# Changing a minibinder against HypA

The starting design is an 82-residue minibinder that lays two helices against hydrogenase maturation factor HypA from a Thorarchaeota archaeon. All structures and binding outcomes here are computed estimates, and none has been measured.

Target sequence: MHEFSAACSIVDAALEGAKGHDIKRITSVNIDLGEFTFLIPEQLAFNFEIASQNTILEGAELKISPVKGRLLCSECGYEGEVEPDPDVPEQIAMFAPMKCPKCGSSATEITGGKEFVITNIEAEVAT

Starting design: QSLEEEIKDLEMQLKMIRAYKEGLIEDIKLLEEFLKASKDKKLKKAIKESIRRARKRLKEVIKEEKRLEEELREAKEEIAKQ

Structure prediction before any mutation:
């Protein structure tokens, strides 16, 4: 999933959630965004503005709450946060091996940081 | 860190980067459709900028795909010598 497709997904989900309600417009959308989605928050917000045009979300604020990446190593039992390598461009960081920071093993499982979910919507209701 | 494990890691990375590349190409197509449908000058400018950023990232992804392909080729040649 990429920033524009992700933005379209947010818009579609918000519109689906508004169905059956007498909503005049949506003023903000809150999401939890995991680091291991590799979606860049600035790019996602930029594409959200594009995707929301000509909908009841036009002009809505996208509020992004980051969630840290976590992994579990089955070789040494490490379980914890993992930091992205700052020397690797964000756009290609997802292709780097997901290795345990303690022992270097690739026998790892992502246990947190894949979140991509709407947690709240603020709206103006029709009177 | 065996050479066989390195080859498996590289093959997984290539699978992931190729899937990402294809998705990025689809995003550019969707944005081009949005651009054709847009009448608003400000919106058109924003869509064009999004396309520019996506094409820049696509170029970076293609470069990294080629680098990984070369690493995989070299690793396979090395294991064949063993």
């Amino acid at each position: 999933m990429h920033e524009f497709s992700a933005a379209c997904s947010i818009v579609d989900a918000a519109l689906e959630g508004a169905k059956g309600h007498d909503i005049k417009r949506i003023t903000s959308v809150n999401i939890d965004l995991g680091e291991f989605t590799f979606l860049i928050p600035e790019q996602l917000a930029f594409n959200f503005e594009i995707a929301s045009q000509n909908t009841i979300l036009e002009g809505a604020e996208l509020k992004i709450s980051p969630v840290k990446g976590r992994l579990l190593c089955s070789e040494c039992g490490y379980e914890g946060e993992v930091e992205p390598d700052p020397d690797v461009p964000e756009q290609i960081a997802m292709f780097a091996p997901m290795k345990c920071p303690k022992c270097g093993s690739s026998a790892t499982e992502i246990t947190g940081g894949k979140e991509f979910v709407i947690t709240n919507i603020e709206a103006e209701v029709a009177t | 860190q065996s050479l066989e494990e390195e080859i498996k890691d590289l093959e997984m990375q290539l699978k992931m980067i190729r899937a990402y590349k294809e998705g990025l190409i689809e995003d550019i197509k969707l944005l081009e459709e949005f651009l054709k449908a847009s009448k608003d000058k400000k919106l058109k400018k924003a869509i064009k900028e999004s396309i520019r950023r996506a094409r820049k990232r696509l170029k970076e992804v293609i470069k990294e795909e080629k680098r990984l392909e070369e690493e995989l080729r070299e690793a396979k040649e090395e294991i064949a010598k063993q």

On binder helix 1, Q13, I17 and Y20 meet target F95, D27 hydrogen-bonds near the target's N-terminus, and L30, L31 and F34 gather around target F4. Helix 2 runs along target Q43, F46, N47, I50 and Q53, then reaches target Q91 and I92. Each step is compared with the current lead, initially this design, and every change is in the binder.

1. What does G23Y + A46I do? Result: The predicted effect is strongly negative. Binder G23, on helix 1, only grazes target H2, while A46, on helix 2, rests on target I50. Both changes add bulk, but the variant has no reliable placement to show whether either causes crowding.

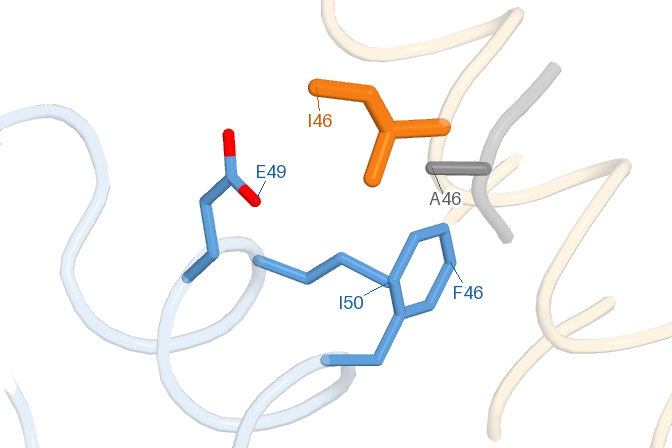
A46I beside target F46, E49 and I50, with the old side chain gray, the new one orange and the target's residues blue. Dashes in these pictures mark polar contacts in a single prediction; only those that persist from model to model count as bonds in the text.

2. How does L31S + I47R fare? Result: It comes out far behind in the prediction. Binder L31 and I47 cover target F4 and I50, respectively. Polar replacements probably suit these greasy surfaces poorly, though the variant's binding position is uncertain.

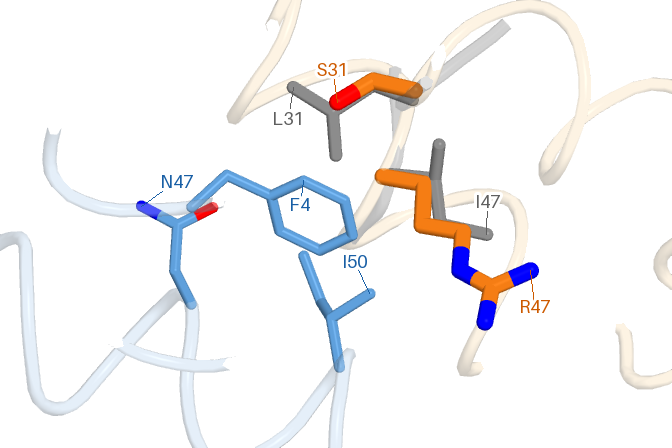
L31S + I47R, laid onto the earlier design's pose, near target F4, N47 and I50.

3. What follows from Y20D + G23Q? Result: The predicted effect is large and negative. Binder Y20 lies against target H2, M94 and F95, which a short, charged aspartate is unlikely to span. With no dependable model of the complex, that loss cannot be separated from the effect of glutamine at 23.

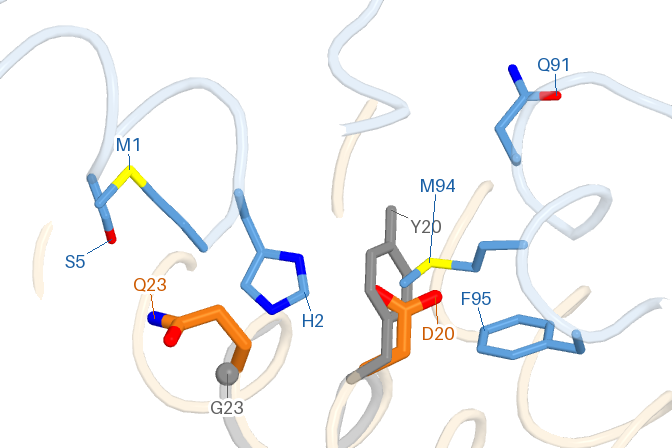
Y20D + G23Q, overlaid on the earlier pose, with target M1, H2, M94 and F95.

4. What about Q1H + R57L? Result: The pair falls far behind in the prediction. Binder position 1, in a loop, makes no lasting target contact either way. On helix 2, leucine touches target Q91 as arginine does, so the contacts leave the drop unexplained; losing arginine's charge may matter.

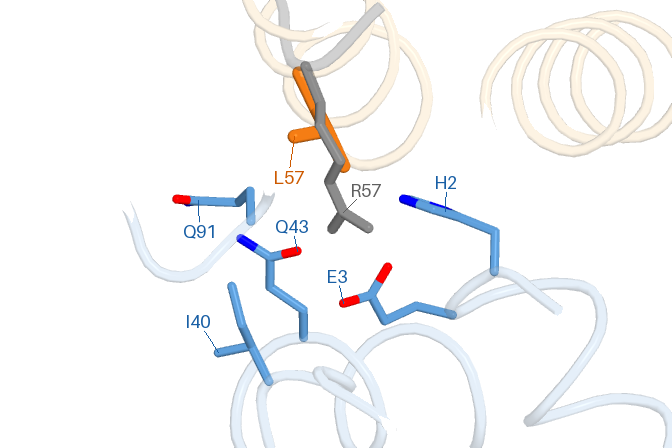
R57L with target E3, Q43 and Q91.

5. How does L31W + E49N compare? Result: Its predicted effect is sharply negative. In the current lead, L31 contacts target F4 and binder E49 contacts target F46. Tryptophan may be too large or asparagine too short, but the variant cannot be placed with confidence.

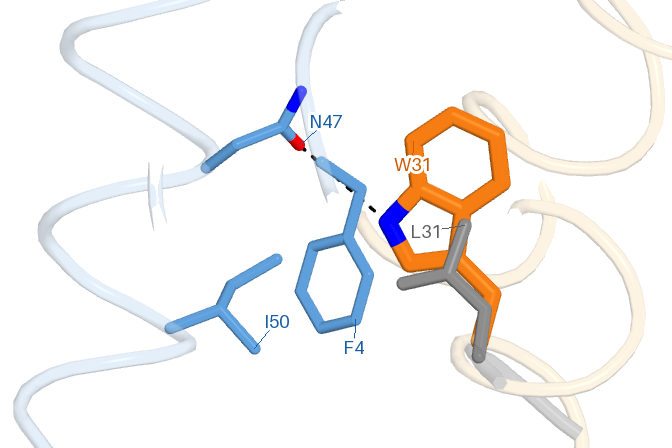
L31W near target F4, N47 and I50.

6. What happens with L43R + R53K? Result: It comes out behind in the prediction. Binder R43 gains a hydrogen bond to target Q53 and a salt bridge to target E58, but gives up leucine's contact with target I50. Binder K53 loses arginine's hydrogen bond to target Q43 and its packing against target F46. The new polar links apparently do not repay these losses.

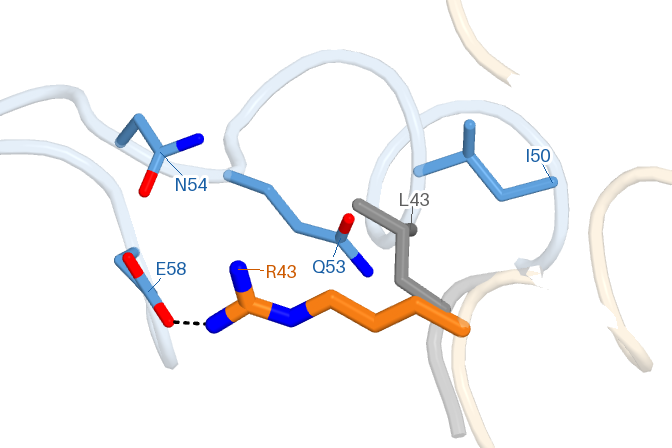
L43R with target I50, Q53 and E58.

7. Where does G23S + R57Q land? Result: Far behind in the prediction. Binder S23 only brushes target M1 and H2. Position 57 leaves target Q91 and, along with binder D27, hydrogen-bonds to target H2, while binder R53 loses its bond to target Q43. This rearrangement may weaken the hold of helix 2.

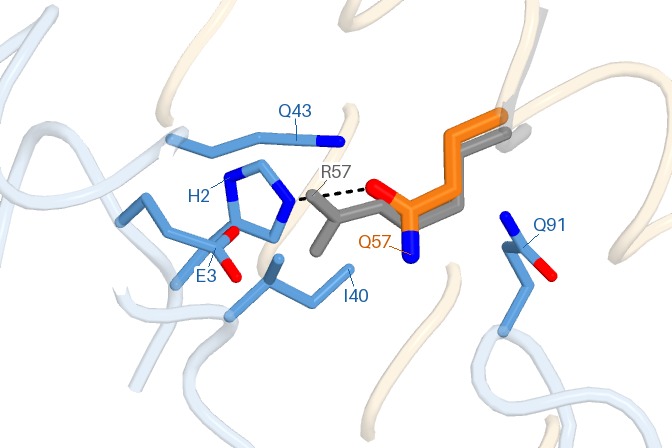
R57Q among target H2, Q43 and Q91.

8. What does D27G + A46I do? Result: The predicted effect is heavily negative, and no trustworthy placement emerges. Binder D27 hydrogen-bonds to the backbone of target F4 and S5 and to the S5 side chain. Glycine removes the carboxylate and can loosen a helix, a plausible cause, although isoleucine at 46 may also contribute.

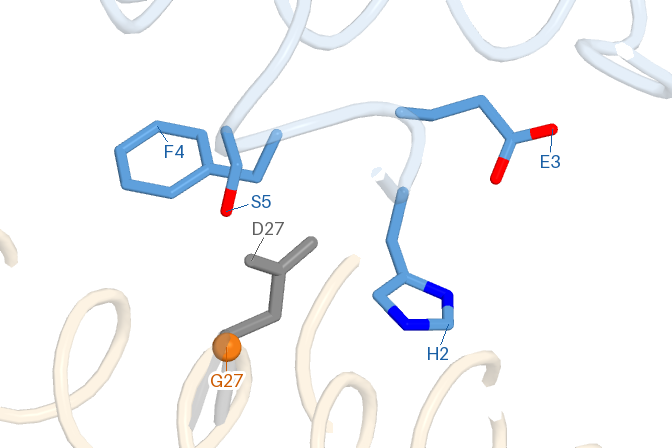
D27G, superimposed on the earlier pose, beside target H2, E3, F4 and S5.

9. How does A19V + R57Y fare? Result: It finishes far behind in the prediction. Binder position 19 loses a faint touch on target H2, while Y57 spreads across target I40, Q43 and Q91. Taken with steps 4 and 7, this suggests that arginine at 57 offers something that packing or a neutral polar group cannot replace.

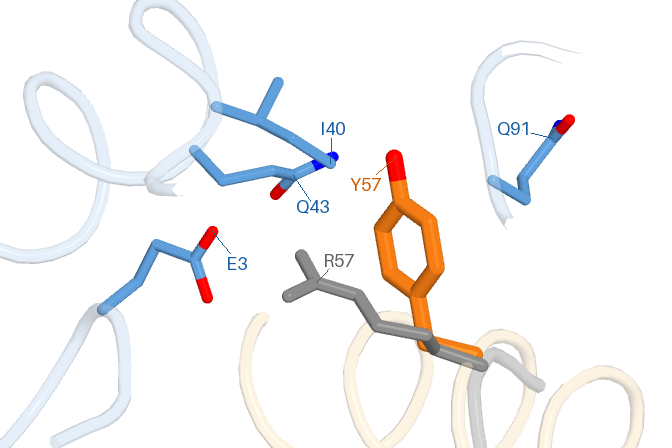
R57Y with target I40, Q43 and Q91.

10. What about I17A + A46M? Result: The predicted effect is positive, and this becomes the current lead. Binder A17 still touches target F95, which binder V61 and E64 now also reach. Where A46 meets only target I50, the long, flexible methionine adds target F46 and E49. Broader packing at either site could explain the gain.

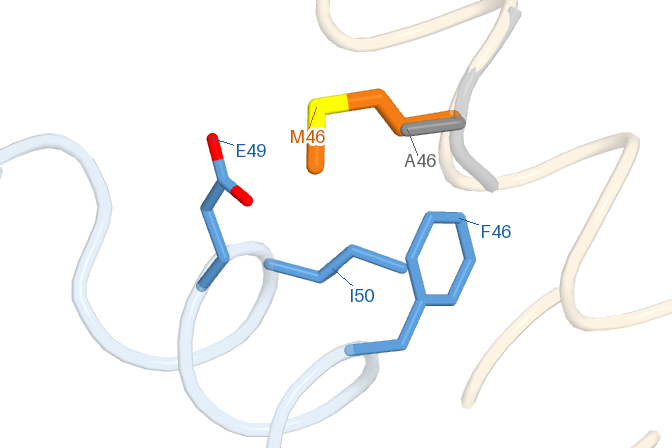
A46M beside target F46, E49 and I50.

11. What follows from L30M + L43S? Result: The prediction is about level, so neither change is kept. Binder M30 preserves the contact with target F4. Binder S43 trades leucine's packing for a hydrogen bond to target Q53, while binder L31 picks up target I50, perhaps compensating.

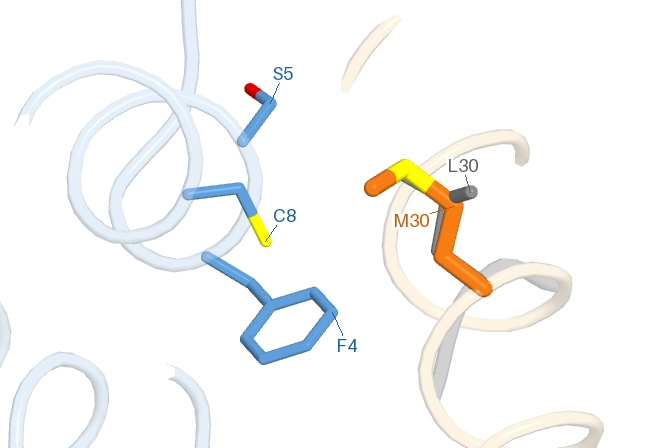
L30M near target F4, S5 and C8.

12. How does L43N + M46I compare? Result: It comes out far behind in the prediction. Binder N43 hydrogen-bonds to target Q53 and leaves target I50, much as serine does in step 11. Suspicion therefore falls on binder I46, which loses target E49 and whose branched shape may fit poorly, though no step tests it alone.

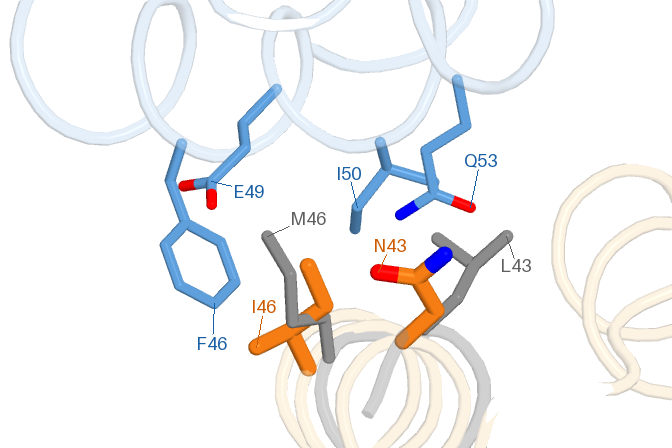
L43N + M46I with target F46, E49, I50 and Q53.

13. What happens with G23D + L24V? Result: The pair comes out ahead in the prediction and joins I17A + A46M in the current lead. Binder D23 rests against target M1 and hydrogen-bonds to its backbone, while V24 keeps contact with target H2. Elsewhere, binder M16 reaches target F95, and binder Y20 and R57 gain hydrogen bonds to target H2 and the Q91 backbone, respectively. Aspartate may suit the target's N-terminus, but valine's share is unknown.

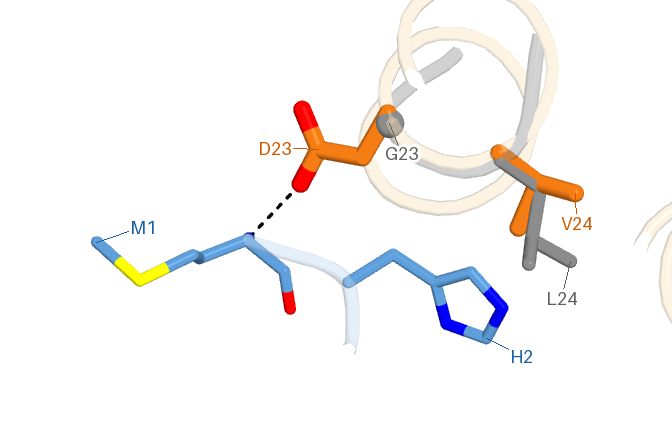
G23D + L24V beside target M1 and H2.

14. Where does L43A + S50D land? Result: The predicted effect is strongly negative. Binder A43 loses target I50 and scarcely reaches target Q53. Binder D50 hydrogen-bonds to target Q43 instead of N47, binder E49 and R53 slip off target F46, and binder D23 stops packing against target M1. A charge beside this hydrophobic patch may be costly, as may the missing leucine.

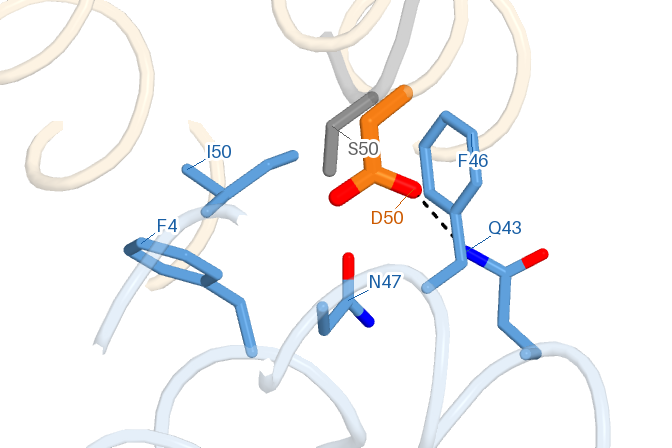
S50D among target Q43, F46, N47 and I50.

15. What does K44R + R53Y do? Result: The predicted effect is roughly neutral, and the current lead stays. Binder position 44 has no persistent target contact in either form. Binder Y53 leans on target Q43, which may offset losing arginine's hydrogen bond there and its contact with target F46.

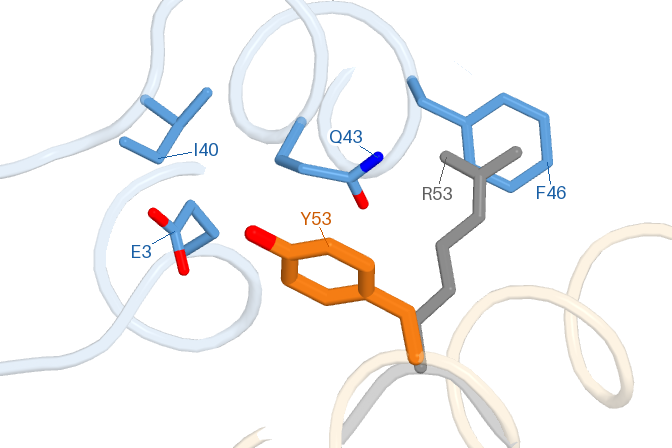
R53Y near target Q43 and F46.

16. How does R53Y + A54H fare? Result: It comes out about even in the prediction and is not carried forward. Tyrosine again lies against target Q43. Unlike alanine, binder H54 reaches target H2 and hydrogen-bonds to it, but binder S50 loses target F46. The gains and losses may cancel.

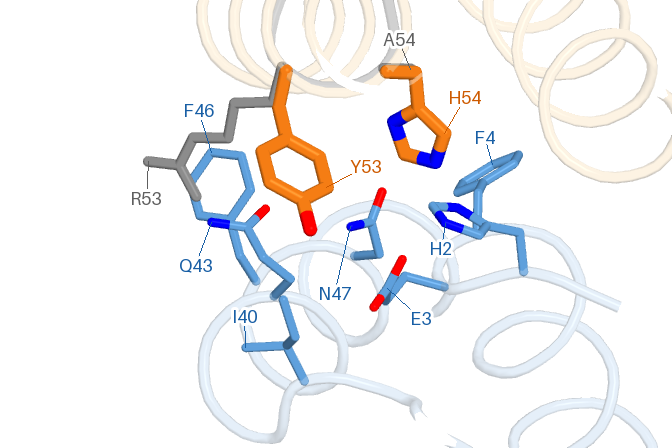
R53Y + A54H with target H2, Q43 and F46.

The best design overall comes from step 13 and carries I17A + G23D + L24V + A46M. It is far ahead of the start in the prediction, with a confidently modelled interface.

Final design: QSLEEEIKDLEMQLKMARAYKEDVIEDIKLLEEFLKASKDKKLKKMIKESIRRARKRLKEVIKEEKRLEEELREAKEEIAKQ

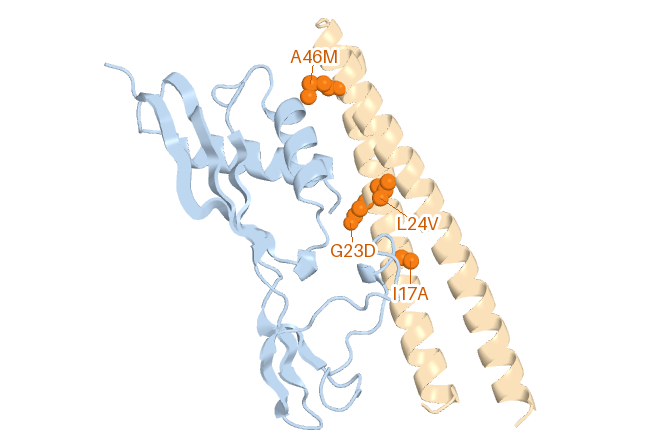
The final complex, with the target pale blue, the binder pale orange and side chains that differ from the start as orange spheres.

On binder helix 1, the predictions favor aspartates at 23 and 27 to hydrogen-bond with the target's N-terminal backbone, and tyrosine at 20 to span target H2, M94 and F95. Compact alanine at 17 and valine at 24 fit alongside them. Hydrophobic side chains at 30, 31 and 34 cover target F4.

On helix 2, they favor leucine at 43, methionine at 46 and isoleucine at 47 around target I50, serine at 50 facing target N47, and arginine at 57 reaching target Q91. Binder positions 30, 44, 53 and 54 allow some variation, and 43 tolerates serine alongside L30M.

Because the changes come in pairs, the cautions are inferences: avoid replacing binder Y20, D27 or R57, placing isoleucine at 46, putting serine or tryptophan at 31, or adding charge at 43, 47 or 50. Extra hydrogen bonds bring no assured predicted gain when existing packing is lost.